Reshaping a nanobody against a DUF600 family protein

Our target was a DUF600 family protein from Saccharopolyspora: MTAPLQLSPEQQNELLSDLTLRLVEALPEQGWTKLVLEYRHVGKHIQTSVGLITENNEIQHWDPPAYIWRYFQTLRHGMYTEGQGTWFSIQFTVDQPDTYRVQYNYEVEPKWGTPSAEEFQVDLERYPRTDEHMPAWFREKIS

Here is the starting nanobody, numbered sequentially rather than by an antibody scheme: DVQLVESGGGLVQPGGSLRLSCAASESIASMTLMAWYRQGPGEQRELVAVIFINDLIDYADSVKGRFTISRDNAKNMVYLLMSNLRPEDTAVYYCNRGIRGPWGQGTQVTVSS

In silico complex, binder last:
């Protein structure tokens, strides 16, 4: 029986810092002030969004290299705490030239097209939650 | 500092195969990712393959289906199995635990007809 891998704070920072550098390398050298990535995940359901904010405060379409989403999959897996599940969504922001910020969502239902009950059941099997760590909205999805 | 030593490069004909090895001076089991990069003459270094601590893997589009990254935590080794090699795969190959240095000397792969 293999215990779930849990990333230390240092390992989490290492992943996020490396991700930032890869994103900045792929971005134009100028013309943007902020990149916002959102990654929403439950079971096998993954939903992403990308917003590149220009110096004129307009949102421009931008496609990051596909492999960068693997960083969030790895983080989500490694941030599971026994009996407490893991987060449902992350907002990752890069400010010009290379400063990042993260916001993890453990509590609120993400804004998504409703995934099937199966996806929530799969997620609960992979990342078990005790009753006290089961959000009411999540419980409603599996009942 | 973790020292990473690449080996296994060489001269090979198009369509051939090579297996590159990366020996680490410290345990790789706790490294969040290990990756292979390559740099051709006059070109910028590019990502070839990445393996994350939870064994999630990805590849550059140019090598998908031809290259396989793997690791052996017990031996502190990361591997890149390259098959169906093409002249454009000619480069110095490096392994690293991220996108920034320090970089080792790398191992030269030359694919020539």
């Amino acid at each position: 029986m293999t215990a779930p891998l849990q990333l230390s704070p240092e390992q989490q920072n290492e992943l996020l810092s490396d991700l930032t550098l890869r994103l900045v390398e792929a971005l134009p050298e100028q013309g943007w002030t902020k990149l916002v990535l959102e990654y929403r995940h439950v079971g096998k359901h993954i939903q992403t969004s990308v917003g590149l904010i220009t110096e004129n405060n307009e949102i421009q379409h931008w496609d990051p290299p596909a492999y960068i989403w693997r960083y969030f999959q790895t983080l989500r897996h490694g941030m599971y705490t026994e009996g407490q599940g893991t987060w449902f969504s992350i907002q990752f922001t890069v400010d010009q030239p290379d400063t990042y910020r993260v916001q993890y969502n453990y509590e609120v239902e993400p804004k998504w097209g409703t995934p099937s009950a199966e996806e929530f059941q799969v997620d609960l099997e992979r990342y078990p939650r005790t009753d006290e760590h089961m959000p009411a909205w999540f419980r409603e999805k599996i009942s | 500092d973790v020292q990473l030593v690449e080996s296994g490069g060489g001269l090979v004909q198009p369509g051939g195969s090579l297996r590159l090895s990366c020996a680490a001076s410290e345990s790789i089991a706790s490294m969040t990712l290990m990756a292979w990069y390559r740099q051709g003459p006059g070109e910028q270094r590019e990502l070839v393959a990445v393996i994350f601590i939870n064994d999630l893997i990805d590849y550059a589009d140019s090598v998908k289906g031809r290259f396989t990254i793997s690791r052996d935590n017990a031996k502190n080794m990361v591997y890149l199995l390259m098959s169906n090699l093409r002249p454009e795969d000619t480069a110095v190959y490096y392994c690293n635990r991220g996108i920034r240095g320090p970089w080792g000397q790398g191992t030269q792969v030359t694919v020539s007809s």

The structures were modeled, so please take every effect on binding as a prediction, not a measurement.

The first step was Ile53Phe, in the binder's CDR2, and one would expect this variant to bind more weakly than the starting design, our initial template. Ile53 had rested against Leu7 in a target loop. The phenylalanine kept that contact and reached the target's Thr74, while binder Thr32 lost its hydrogen bond to target Glu14. Perhaps the bulkier ring nudged the neighboring loops out of position. Ile53 stayed.

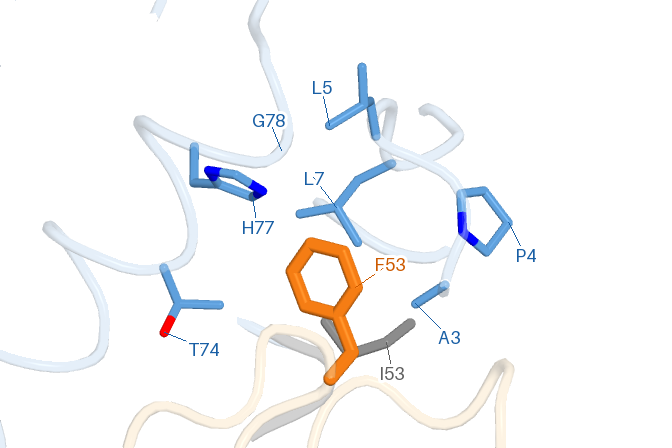
Ile53Phe is shown with the old side chain gray, the new one orange, and target residues, including Leu7 and Thr74, blue. These views use one predicted model apiece and draw its polar contacts as dashes; only those that persist from model to model count as bonds in the text.

The next step paired Ser30Asn in CDR1 with Ile99Trp in CDR3. This sequence was predicted to bind about as tightly as the template. Position 30 hydrogen-bonded to target Gln11 through its backbone either way. Trp99 kept the isoleucine's backbone bond to target Asp18 and its contacts with Leu21 and Arg22, and also touched and hydrogen-bonded to Glu25. That extra reach brought no evident net benefit, and neither swap was kept.

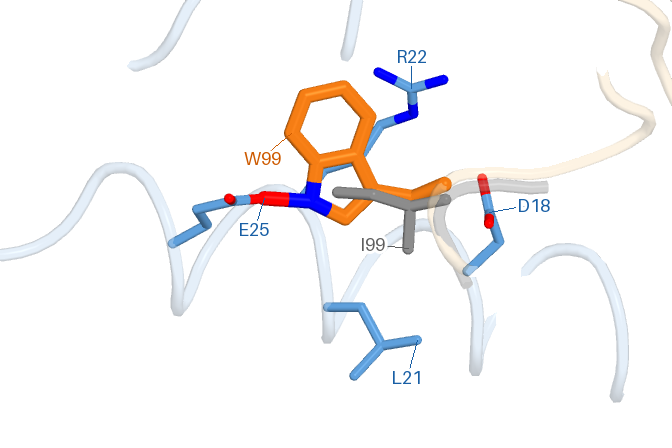
Ile99Trp is shown with target Asp18, Leu21, Arg22 and Glu25.

Carrying Phe52Asp in CDR2, the binder formed a far weaker predicted interaction than the template. Phe52 had nestled among the target's helical residues Leu15, Arg70, Tyr71 and Thr74. With aspartate, the binder could not be placed reliably. A small, charged group was presumably a poor substitute for a ring covering that largely nonpolar patch, and the template stood.

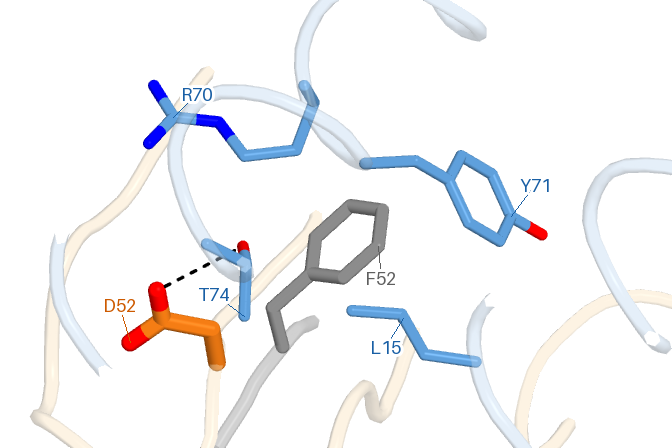
Phe52Asp is shown with target Leu15, Arg70, Tyr71 and Thr74.

Thr32Asp in CDR1, together with Asp58Gln in CDR2, led to a large loss of predicted affinity. Thr32 had touched target Gln11 and Leu15 and hydrogen-bonded to Glu14, while Asp58 had lain against target Tyr67 and formed a salt bridge with Arg70. The variant gave no trustworthy arrangement to inspect. A carboxylate beside Glu14 might have been repelled, but the swaps came together, so we cannot assign blame. Both were dropped.

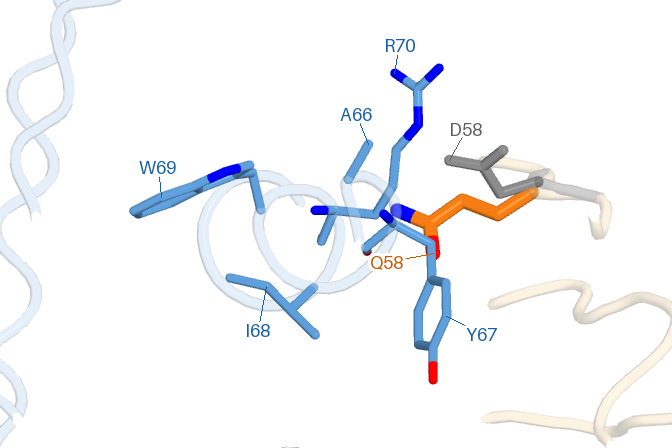
Asp58Gln is shown near target Tyr67 and Arg70, with the variant laid onto the earlier design's pose.

For Leu56Tyr with Asp58Trp, both in CDR2, the computed result was weaker binding. Leu56 had touched target Arg70 and Gln73, and tyrosine retained only Gln73. Trp58 still met target Tyr67, but gave up both the packing and the salt bridge with Arg70. Binder Thr32 also lost its bond to Glu14. Withdrawing from Arg70 at both positions may have been the cost, and the template was unchanged.

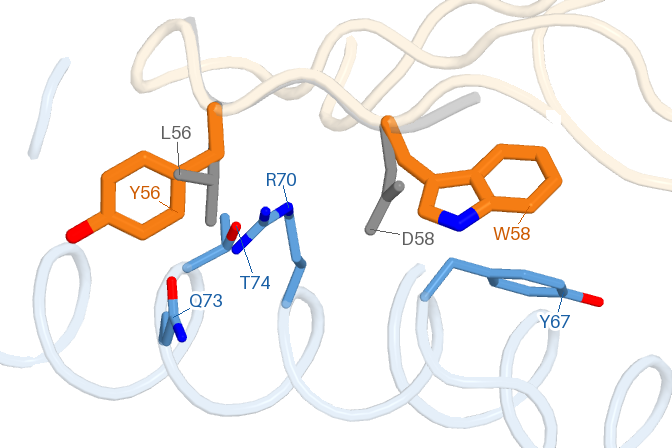
Leu56Tyr and Asp58Trp are shown with target Tyr67, Arg70, Gln73 and Thr74.

Then came Asn54Asp in CDR2, which one would expect to bind more tightly than the template. Asparagine had leaned on target Thr74 and hydrogen-bonded to it. Aspartate did the same and also met His77. The side chains are nearly identical in shape, so the swap plausibly preserved the fit while offering the histidine a negatively charged partner. This design became the template.

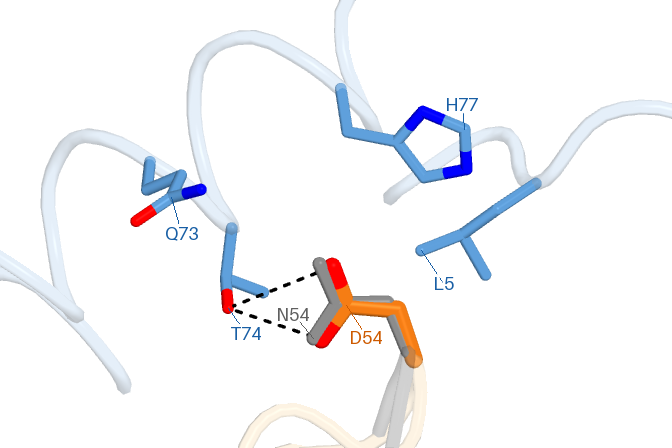
Asn54Asp is shown with target Leu5, Gln73, Thr74 and His77.

The sequence containing Leu33Pro in CDR1 and Arg97Lys in CDR3 bound far more loosely in the prediction. Leu33 had sat against target Tyr71, and Arg97 had made a salt bridge with target Glu14. Afterward, no dependable binding geometry emerged. Proline can distort a backbone, and lysine keeps arginine's charge without its reach or forked end, so either could have mattered. Neither was retained.

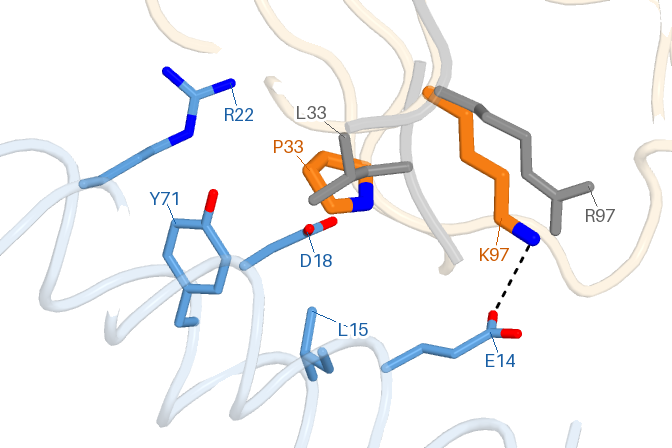
Leu33Pro and Arg97Lys are shown with target residues including Glu14 and Tyr71.

With Met31Phe and Thr32Val in CDR1, the binder's modeled interaction was stronger than the template's. Position 31 had no lasting contact with the target before or after. Valine kept threonine's packing against target Gln11, Glu14 and Leu15, while giving up the hydrogen bond to Glu14. A methyl in place of a hydroxyl may have suited the surface around Leu15, or Phe31 may have helped shape the loop. Both swaps entered the template.

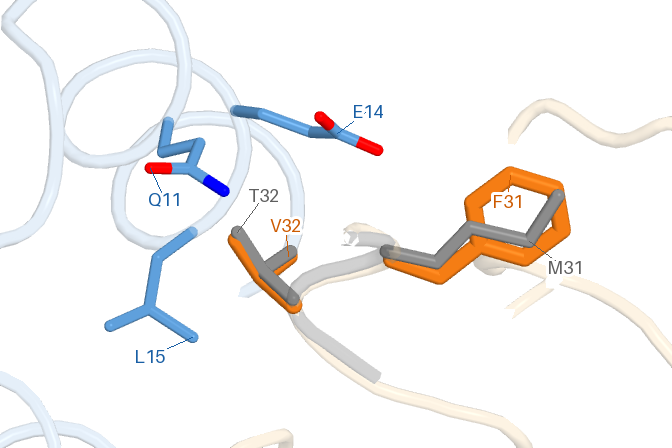
Thr32Val and Met31Phe are shown with target Gln11, Glu14 and Leu15.

In CDR3, Ile99Leu with Gly101Ala gave a gain in predicted affinity. Leu99 preserved the backbone bond to target Asp18, but its packing moved along the helix, from Leu21 and Arg22 to Glu14, Ser17 and Asp18. Ala101, like the glycine, made no persistent contact. Meanwhile, binder Arg100 gained a salt bridge with target Asp98, binder Asp54 reached target Leu5, and the binder's framework Tyr37 let go of Arg22. Leucine's different branching, alanine's stiffer backbone, or both may have reseated the loop. The pair was carried forward.

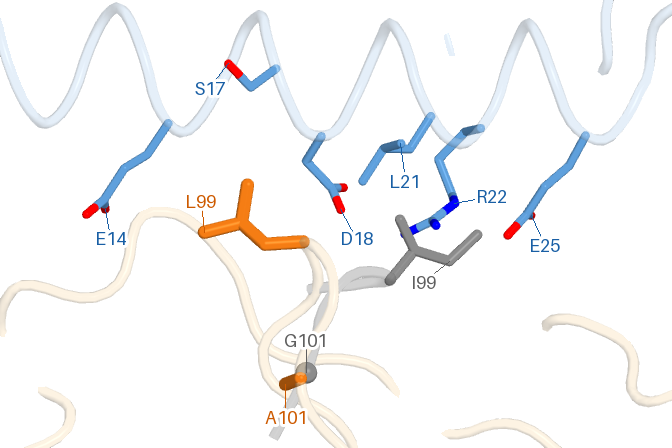
Ile99Leu and Gly101Ala are shown with target residues including Glu14, Ser17, Asp18 and Leu21.

Back in CDR1, Leu33Asn with Met34Leu was computed to weaken binding. Position 33 traded its packing against target Tyr71 for a hydrogen bond to Asp18, and neither residue at 34 engaged the target consistently. The binder's Ile53, Asp54 and Leu99 also lost touch with target Leu7, Leu5 and Glu14, respectively. The new polar bond apparently did not repay the lost packing, though Leu34 could have contributed from within. Both swaps were set aside.

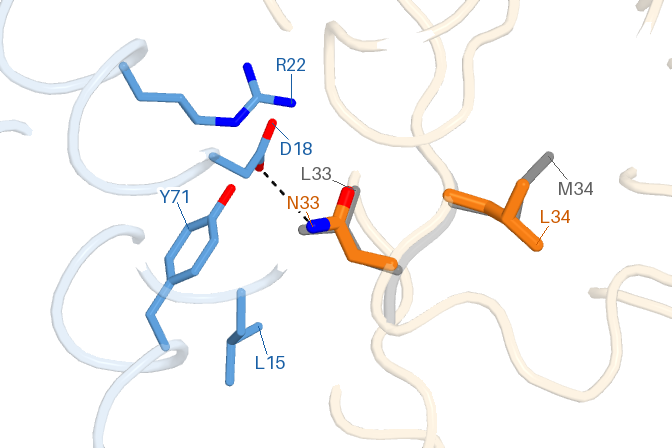
Leu33Asn and Met34Leu are shown with target Leu15, Asp18, Arg22 and Tyr71.

Next was Asp54Glu, and one would expect it to bind far more weakly than the template. Glutamate kept the hydrogen bond to target Thr74 and the contacts with Thr74 and His77, losing only Leu5. The charge was the same, so the extra methylene probably fitted poorly, although the contacts hardly explained so large a drop. Asp54 remained.

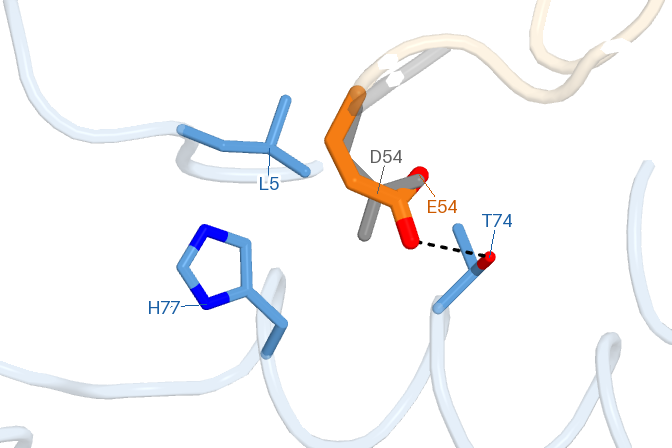
Asp54Glu is shown with target Leu5, Thr74 and His77.

The sequence containing Asp58Tyr was predicted to bind with roughly unchanged tightness. Tyrosine lay against target Tyr67 and Arg70, as aspartate had. The salt bridge disappeared, but binder Ile57 gained a backbone hydrogen bond to Arg70. This suggested that the charge at 58 was dispensable when the arginine was held in other ways. With no clear advantage to the swap, the template kept Asp58.

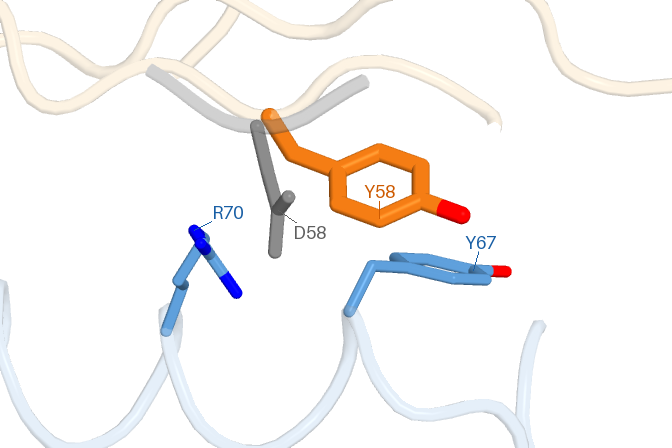
Asp58Tyr is shown with target Tyr67 and Arg70.

Carrying Val32Pro and Leu99Ile, the binder formed a weaker modeled interaction than the template. Proline touched the same target residues as valine. The restored isoleucine kept the backbone bond to target Asp18, but settled against Leu21 instead of Glu14, Ser17 and Asp18. Binder Arg100 moved onto Glu14, losing Leu21 and its salt bridge with target Asp98, and binder Ile53 left Leu7. That fitted the idea that leucine helped position CDR3, although proline's share could not be separated. Neither swap stayed.

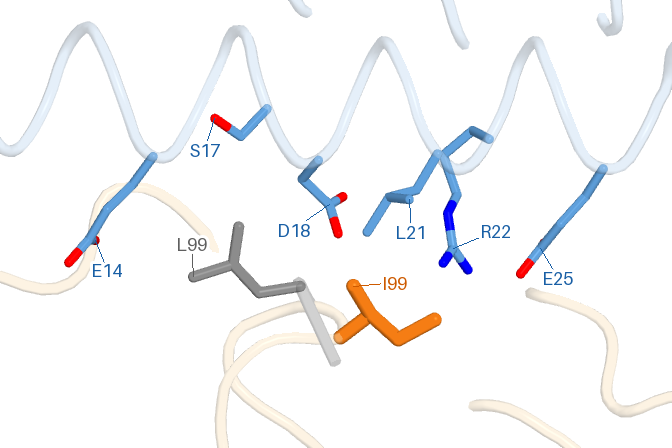
Leu99Ile is shown with target residues including Glu14, Ser17, Asp18 and Leu21.

Ser30Tyr in CDR1 with Arg100Glu in CDR3 produced a large loss of predicted affinity. Serine's backbone bond to target Gln11 vanished, and tyrosine only grazed Gln11 and Glu14. Glu100 still met target Leu21, but could not pair with the acidic Asp98, and binder Ile53 slipped off Leu7. Charge repulsion, a ring that displaced CDR1, or both could have been responsible. The template held.

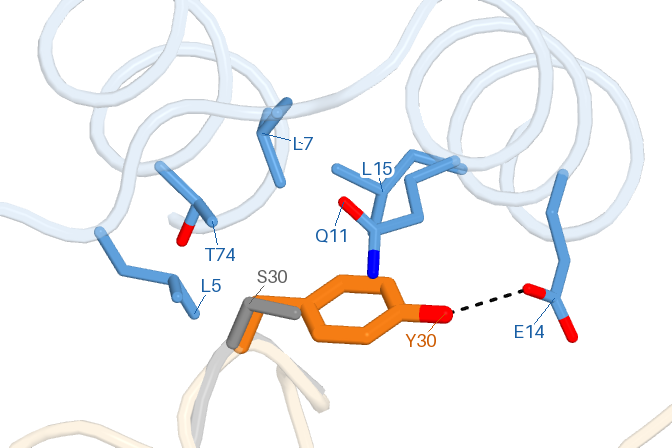
Ser30Tyr is shown near target Gln11 and Glu14, with the old binder laid onto the new pose.

For Phe52Met, the computed outcome was weaker binding. Methionine kept the ring's contacts with target Tyr71 and Thr74 but missed Leu15 and Arg70, and binder Arg100 lost touch with Leu21. Being hydrophobic was seemingly not enough, since the slender chain covered less of the patch than the ring had. Phe52 was retained.

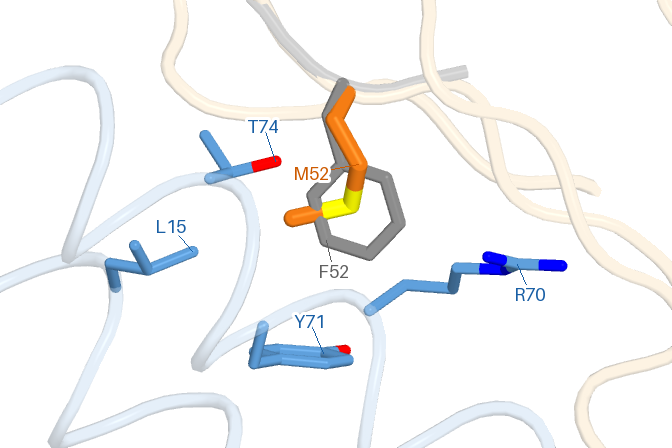
Phe52Met is shown with target Leu15, Arg70, Tyr71 and Thr74.

So the best design carried Met31Phe, Thr32Val, Asn54Asp, Ile99Leu and Gly101Ala. Its interface was modeled with confidence, and it was predicted to bind far better than the starting nanobody. Here is its sequence: DVQLVESGGGLVQPGGSLRLSCAASESIASFVLMAWYRQGPGEQRELVAVIFIDDLIDYADSVKGRFTISRDNAKNMVYLLMSNLRPEDTAVYYCNRGLRAPWGQGTQVTVSS

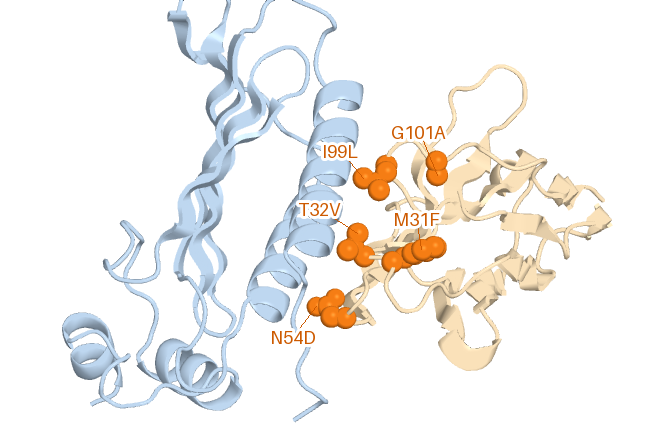
The whole final complex is shown with the target pale blue, the binder pale orange, and side chains that differ from the start as orange spheres.

What, then, does this target want from a binder? In CDR2, the predictions favor phenylalanine at 52 to span target Leu15, Arg70, Tyr71 and Thr74, isoleucine over a bulkier ring at 53, and a short aspartate at 54 beside target Thr74 and His77. They favor keeping target Arg70 engaged, with leucine at 56 and either aspartate or tyrosine at 58.

In CDR1, they favor a small residue at 30 whose backbone can reach target Gln11, valine at 32 together with phenylalanine at 31, and leucine at 33 against target Tyr71. In CDR3, they favor leucine at 99 together with alanine at 101, and arginines at 97 and 100 facing the target's Glu14 and Asp98.

The clearest things to avoid are losing the ring at 52, especially for an acid, and lengthening the acid at 54. Acids at 32 or 100, prolines in CDR1, a polar residue at 33 and large rings at both 56 and 58 also look unfavorable, though that evidence came only from paired swaps.